# A helical minibinder against an Aha1-like domain

## The starting design

The starting design is a 63-residue minibinder that rests two helices against its target, Activator of Hsp90 ATPase homologue 1/2-like C-terminal domain-containing protein. Every structure and binding outcome here is a computational prediction, and none comes from an assay.

Target sequence: MAEFRDSIEIEAPPQAVFEYLTTNEGMTAWMGQYADLDPVPGGRFTVDIAGYPVRGEYLAVEPFRRVVVSWGFAGSDELPAGASRVEFLLTPIAGGTRVDLRHVNLPEPEVRGHEYGWAHFMPRLAIAGAGGDAGPDRWQPLTD

Starting binder sequence: NDERRRKLLKWVITKLHQAIRAFRIYVRAVKKGGAPDEIREGFEVFLRSLREFIKAIREFLAQ

Computed backbone of the complex, before any changes:
């Protein structure tokens, strides 16, 4: 199993950024086309990203500080629903919030595709979280 | 204008790819004999993607 890390800075307080991780409209502002979220430990984490059914649960919801979800694809043998973990750690900084992403328990075949996806989505979170418009999402998965 | 029309066409193609992907995932679940809830949820992902594709077509044709 492998892990991916990324870090961005968002020109907004952690309270504002947190909403983009815990509300349906907030989530689809930067990642996916449909979300059905219940942001409490054990609560539903459901996001449709470019036709992929991302499924899991919230594992930790620490207001304005930390969100952890389990993450996988419904119907996948390689990365089943809930089989990996994504952690968002929010740290107040001068002028905004630093968001540290960790995605752990990725099987090796899934690492490159998820690196590619997060490299696209994290800049969109930075724009949306600061109150901007990230715009239409044209993300497509890697092809051979 | 030509630029807006070209951008709307690219958006239509994006939405088509998303709908096709969702449909393939749904068909795979049906062929594997997945749980009834998994099959139904997969079909709903496809339907949502299809609605987005139709919406994109409408925007394109309105130009």
């Amino acid at each position: 199993m492998a892990e991916f890390r990324d870090s961005i800075e968002i020109e907004a307080p952690p309270q504002a950024v947190f909403e983009y991780l815990t509300t349906n409209e907030g989530m689809t502002a930067w990642m996916g086309q449909y979300a059905d979220l219940d942001p409490v430990p054990g609560g539903r984490f459901t996001v449709d990203i470019a036709g992929y059914p991302v499924r899991g649960e919230y594992l930790a919801v620490e207001p304005f500080r930390r969100v952890v979800v389990s993450w996988g694809f419904a119907g996948s043998d390689e990365l089943p629903a809930g089989a990996s973990r994504v952690e968002f750690l929010l740290t107040p900084i001068a002028g905004g919030t630093r968001v540290d992403l960790r995605h752990v328990n990725l099987p090796e075949p899934e690492v490159r595709g998820h690196e590619y996806g997060w490299a696209h989505f994290m800049p969109r979170l930075a724009i949306a979280g600061a109150g901007g418009d990230a715009g239409p999402d044209r993300w497509q998965p890697l092809t051979d | 204008n030509d630029e807006r029309r070209r951008k709307l066409l690219k958006w239509v193609i994006t939405k088509l790819h998303q709908a096709i992907r969702a449909f393939r995932i749904y068909v795979r679940a049906v062929k594997k004999g997945g749980a009834p809830d998994e099959i139904r949820e997969g079909f709903e992902v496809f339907l949502r993607s299809l609605r987005e594709f139709i919406k994109a077509i409408r925007e394109f044709l309105a130009q």

Along binder helix 1, W11 lies against target loop residues P136, D137 and R138, and Q18 touches target A50. Binder R21 and I25 meet the region around target Y52, while binder K32 forms a salt bridge with target D77 and a hydrogen bond to the backbone of target G75. Helix 2 faces the target's strands, with E41 at target R55, and V45 and R48 at target D48.

Each trial makes one swap in the incumbent, the best binder so far.

## Trial 1: E41M

With E41M in place, predicted binding falls sharply. Binder E41, on helix 2, lies against target R55 and forms a salt bridge with it. Methionine offers no charge, and the variant cannot be placed reliably on the target, which suggests that the ion pair helps anchor this helix.

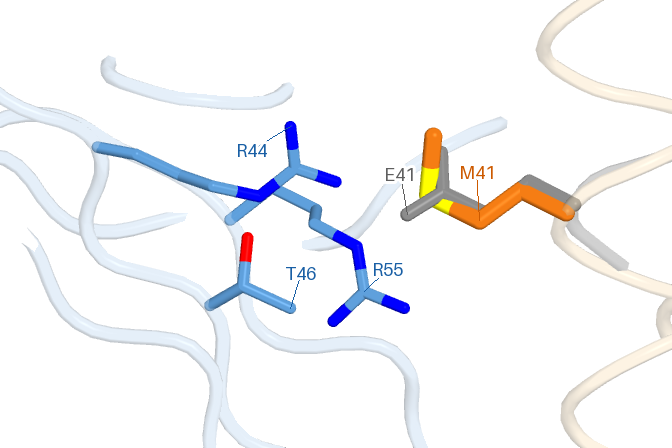
E41M overlaid on the incumbent's pose, with the old side chain gray, the new one orange, and target R44, T46 and R55 blue. Only one of the repeated predictions is pictured each time, with dashes for its possible hydrogen bonds; only those that persist from model to model count as bonds in the text.

## Trial 2: A22H

Against the target, A22H is predicted to be a large regression from the incumbent. Binder A22, on helix 1, only grazes target G51, and with histidine no dependable binding arrangement emerges. Glycine lets a helix come very close, so there is probably no room for a ring.

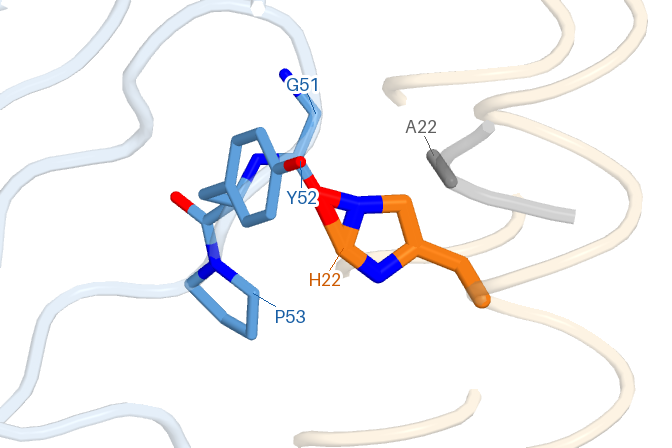
A22H beside target G51, Y52 and P53.

## Trial 3: R21L

The short version for R21L: much worse predicted binding. Binder R21 hydrogen-bonds to the target's A50 backbone and to Q140, while lying against Y52 and P141. Leucine is shorter and has no polar tip, and the variant's position is uncertain. Arginine's reach across separate stretches of the target appears to matter.

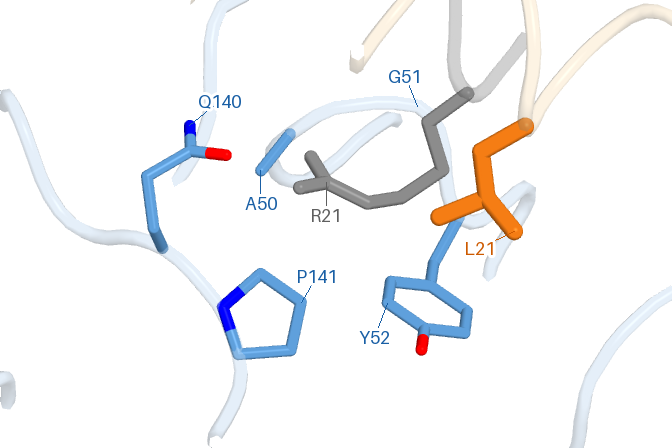
R21L among target A50, G51, Y52, Q140 and P141.

## Trial 4: R48H

The modelled interaction between the target and the R48H variant suffers. Binder R48, on helix 2, rests on target Y34 and pairs with target D48, though it also sits near the positive target R55. The shorter, mostly neutral histidine yields no convincing placement. The salt bridge and packing plausibly outweigh the repulsion, and the starting design remains the incumbent.

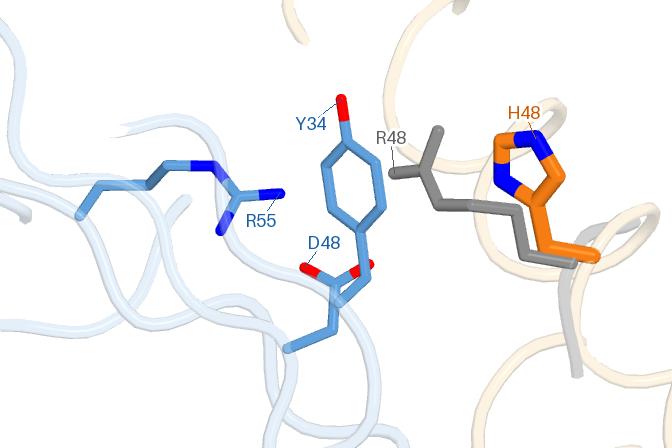
R48H overlaid on the incumbent's pose, near target Y34, D48 and R55.

## Trial 5: Q18Y

With Q18Y in place, predicted binding rises sharply, and this variant becomes the incumbent. Glutamine at this helix 1 position touches only target A50. Tyrosine lies against target Q33, A50, W139 and Q140, and hydrogen-bonds to the backbone of D137 and W139. Nearby, binder T14 now meets target R138, and binder H17 touches and hydrogen-bonds to target Q140. The likely benefit is a firmer attachment of helix 1 to this loop.

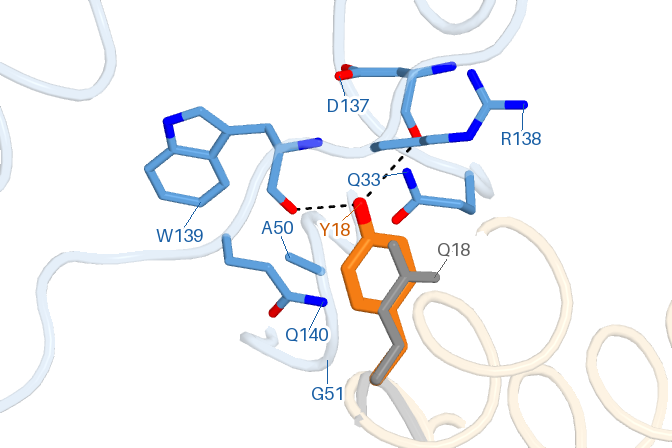
Q18Y with target Q33, A50 and the loop from D137 to Q140.

## Trial 6: Y18F

Y18F is computed to be a large step back from the incumbent. Phenylalanine keeps the ring against target Q33, A50 and Q140, but loses the W139 contact and the hydrogen bonds to the loop backbone. Only the hydroxyl differs, so ring packing alone seems insufficient here.

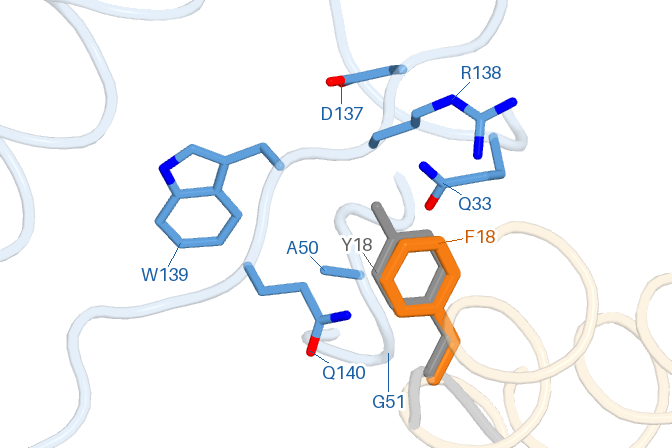
Y18F near target Q33, A50, D137, W139 and Q140.

## Trial 7: R21V

In short, R21V is expected to bind much worse. Valine touches target G51 and Y52, but gives up arginine's hydrogen bonds and its contact with target P141. Target Q140 also loses its hydrogen bond to binder H17 and its packing with binder Y18, although binder W11 gains contact with target D137. As with leucine, a short nonpolar side chain seems unable to do arginine's job.

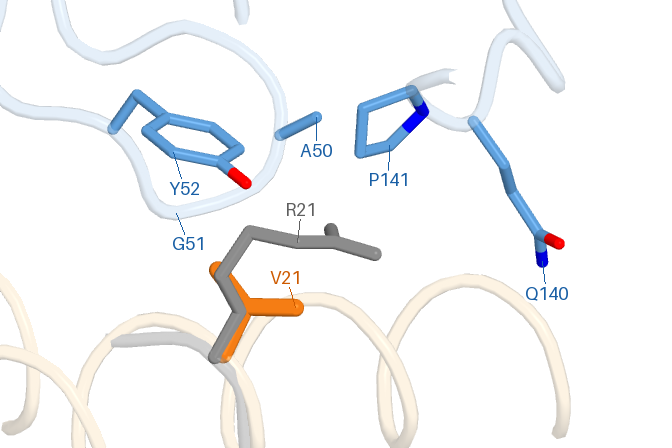
R21V with target A50, G51, Y52, Q140 and P141.

## Trial 8: Y18R

The predicted interaction between the target and the Y18R variant weakens. Arginine keeps the target A50 contact and the backbone hydrogen bonds, and also bonds to target Q140, but loses the ring's broader packing. Binder H17 lets go of target Q140, binder T14 shifts from target R138 to Q140, and binder W11 and K32 pick up target D137 and G75, respectively. These new contacts apparently fall short of replacing the old ones.

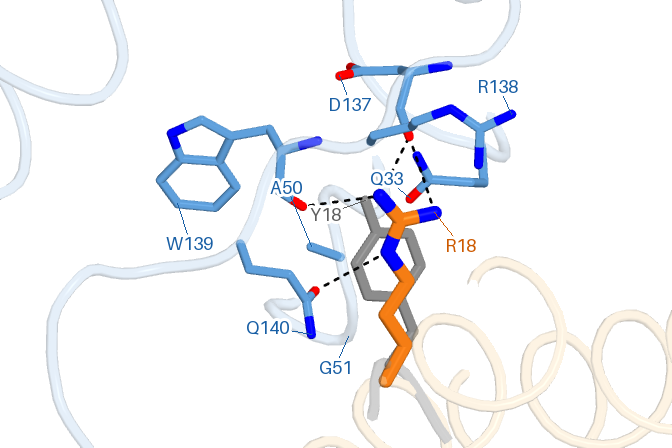
Y18R beside target Q33, A50, D137, W139 and Q140.

## Trial 9: R28K

With R28K in place, predicted binding stays about level. Neither arginine nor lysine at this helix 1 position keeps a stable contact with the target, and the charge is unchanged, so there is presumably little to gain or lose. The incumbent keeps R28.

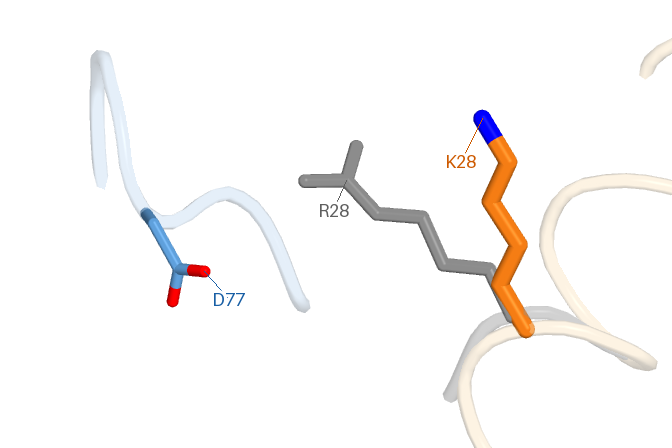
R28K shown with target D77.

## Trial 10: V45Y

Against the target, V45Y is modelled as a major regression from the incumbent. Binder V45, on helix 2, nestles against target D48 and G51. With tyrosine, the binder finds no well-defined position. A space that suits valine is probably too tight for a long aromatic side chain.

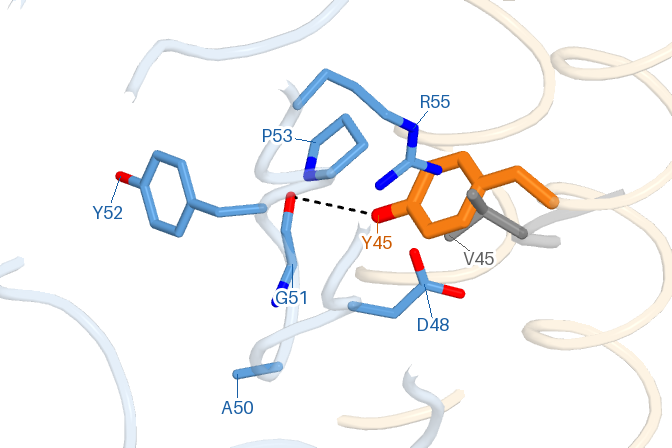
V45Y among target D48, G51, P53 and R55.

## Trial 11: Y18H

The short version for Y18H: far weaker predicted binding. Histidine touches only target A50 and makes no hydrogen bond to the loop, and binder H17 loses its bond to target Q140. The smaller ring is polar, but it may not reach the backbone that tyrosine's hydroxyl finds.

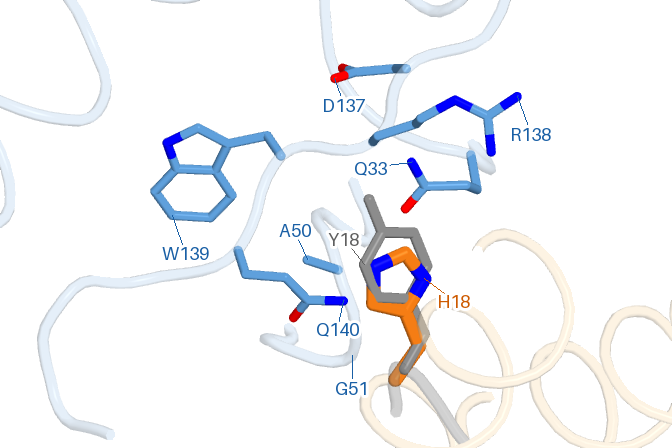
Y18H with target Q33, A50 and residues D137 to Q140.

## Trial 12: R28Y

The computed interaction between the target and the R28Y variant is essentially unaffected. Where arginine has no lasting partner, tyrosine touches and hydrogen-bonds to target D77. Binder K32 also settles against target G75, while binder H17 loses its hydrogen bond to target Q140. Gains and losses may cancel, so a new contact need not mean a better design. The swap is not kept.

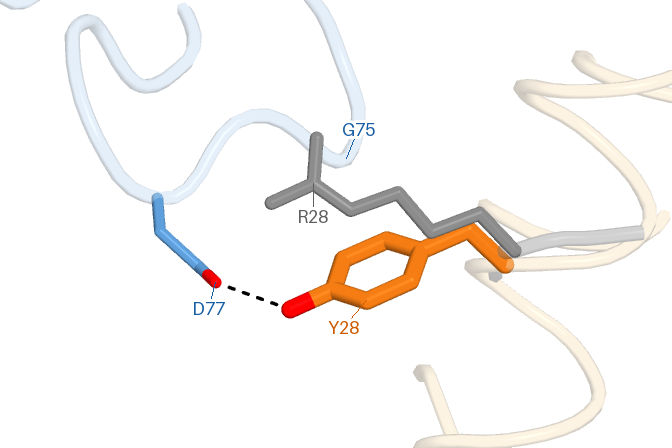
R28Y near target G75 and D77.

## Trial 13: Y18N

With Y18N in place, predicted binding holds roughly steady, and the incumbent keeps Y18. Asparagine touches target A50 and hydrogen-bonds to target Q140, while binder H17 loses its own bond to that residue. Tyrosine's wider packing and backbone bonds are gone.

At binder position 18, tyrosine, asparagine and arginine all hydrogen-bond to the target loop, whereas glutamine, phenylalanine and histidine do not, and fare worst. A polar link to the loop may therefore be what counts. The contacts do not explain why asparagine matches tyrosine while arginine falls behind.

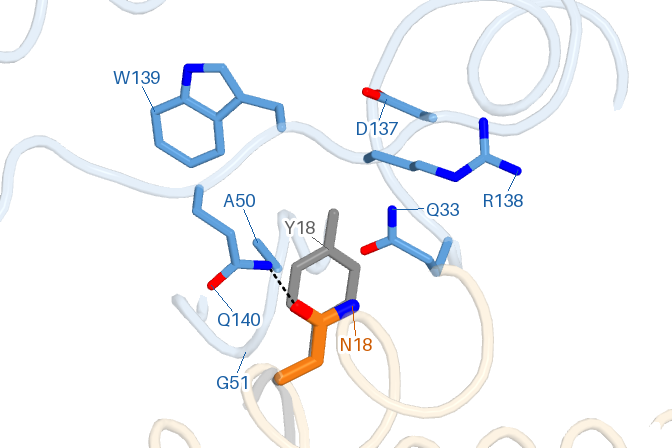
Y18N beside target Q33, A50, W139 and Q140.

## Trial 14: W11D

W11D is a predicted improvement on the incumbent and is carried forward, giving Q18Y+W11D. Tryptophan at this helix 1 position lies against target P136 and R138. Aspartate trades that packing for a salt bridge with R138, and binder K10 comes into contact with the same arginine. This part of the loop seems to reward an opposite charge more than a large aromatic surface.

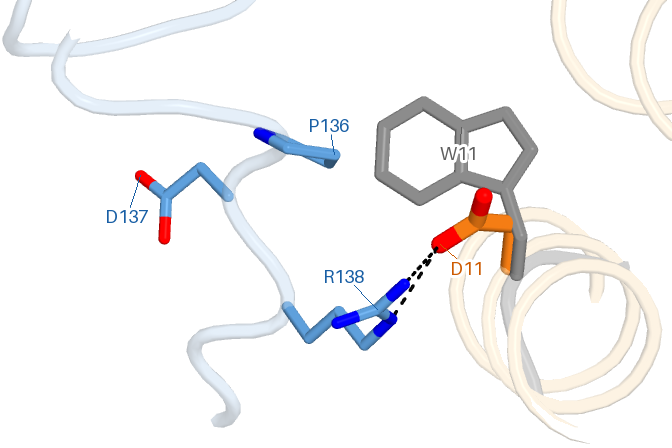
W11D with target P136, D137 and R138.

## Trial 15: E41W

In brief, E41W is expected to bind far worse. Tryptophan removes the salt bridge to target R55, and the variant has no trustworthy placement. An aromatic ring can stack on arginine, yet tryptophan fares poorly, as methionine does. The lost negative charge is the simplest explanation for both.

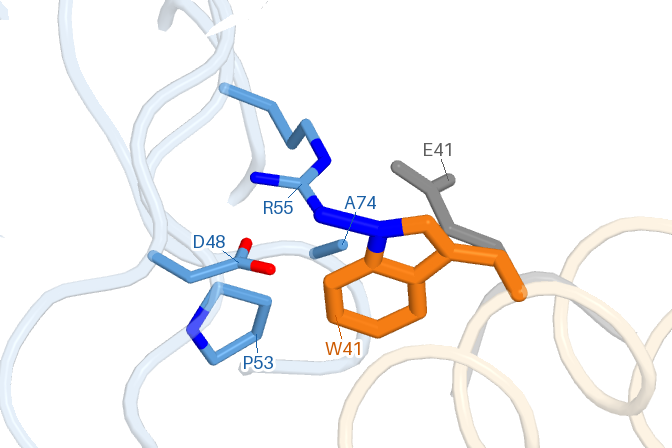
E41W among target D48, P53, R55 and A74.

## Trial 16: K7E

The predicted interaction between the target and the K7E variant benefits, and the incumbent becomes Q18Y+W11D+K7E. Binder K7, early in helix 1, has a backbone hydrogen bond with target R138. Glutamate keeps that bond and adds a salt bridge. Binder positions 7 and 11 lie about a helical turn apart, so both acids can face this arginine, which probably explains why reversing the charge helps.

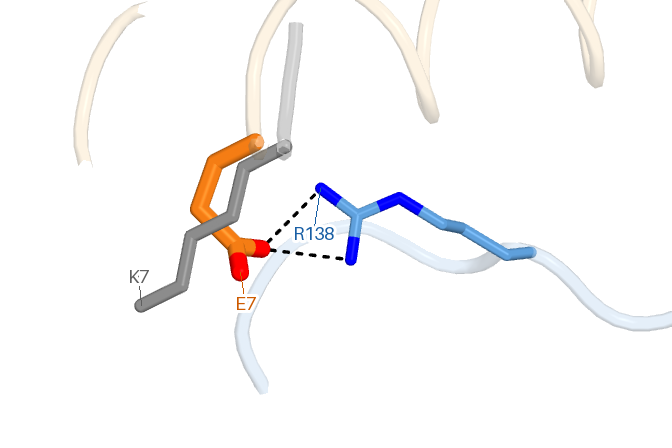
K7E beside target R138.

## Trial 17: G42T

With G42T in place, predicted binding rises, and the swap is kept. Binder G42, on helix 2, has no consistent contact with the target, whereas threonine reaches target A74. Binder E38 also gains packing against target G75, and binder V45 against target G51 and P53. A modest side chain appears to fill a gap and help seat the helix.

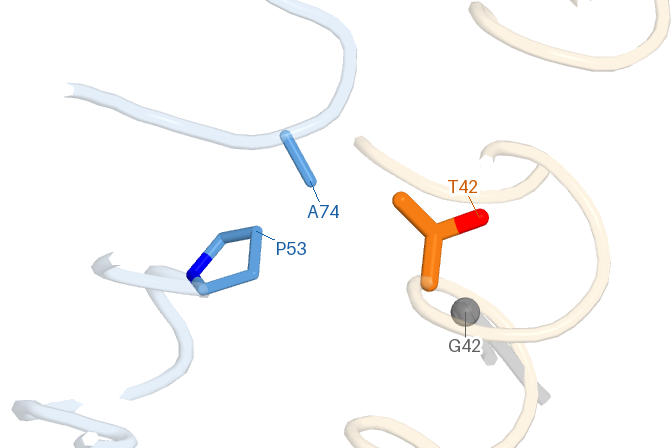
G42T near target P53 and A74.

## The resulting design: K7E+W11D+Q18Y+G42T

The best design overall carries K7E+W11D+Q18Y+G42T. It is predicted to bind far better than the starting design, and its interface is modelled with confidence.

Final binder sequence: NDERRRELLKDVITKLHYAIRAFRIYVRAVKKGGAPDEIRETFEVFLRSLREFIKAIREFLAQ

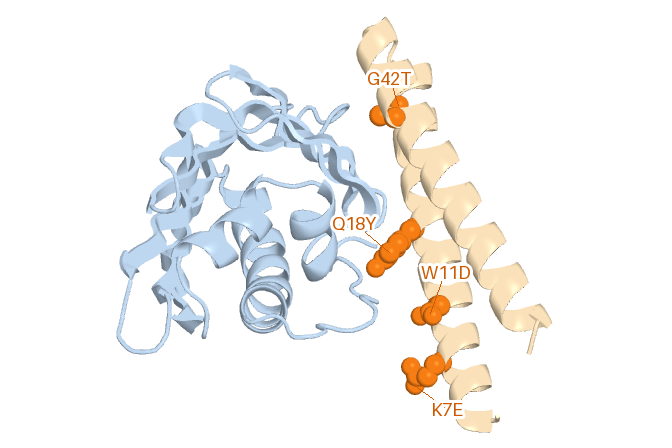
The whole final complex, with the target pale blue, the binder pale orange, and the side chains of K7E+W11D+Q18Y+G42T as orange spheres.

## What this target wants from a binder

On helix 1, the predictions favor acidic side chains at positions 7 and 11, facing target R138. At position 18 they favor a residue that hydrogen-bonds to the target's D137 to Q140 loop, with tyrosine and asparagine about equal. Arginine is preferred at 21, spanning target A50 and Q140, and a small residue at 22, opposite target G51. Binder I25 and K32 also sit in the interface, though no trial varies them, while position 28 accepts arginine, lysine or tyrosine.

On helix 2, the predictions favor glutamate at 41 for target R55 and arginine at 48 for target D48. Between them belong compact side chains: threonine at 42 against target A74, and valine at 45 against target D48, G51 and P53.

The predictions argue against bulky rings at binder positions 22 and 45, uncharged replacements at 41 and 48, and short nonpolar residues at 21. At position 18 they disfavor glutamine, phenylalanine and histidine strongly, and arginine less so.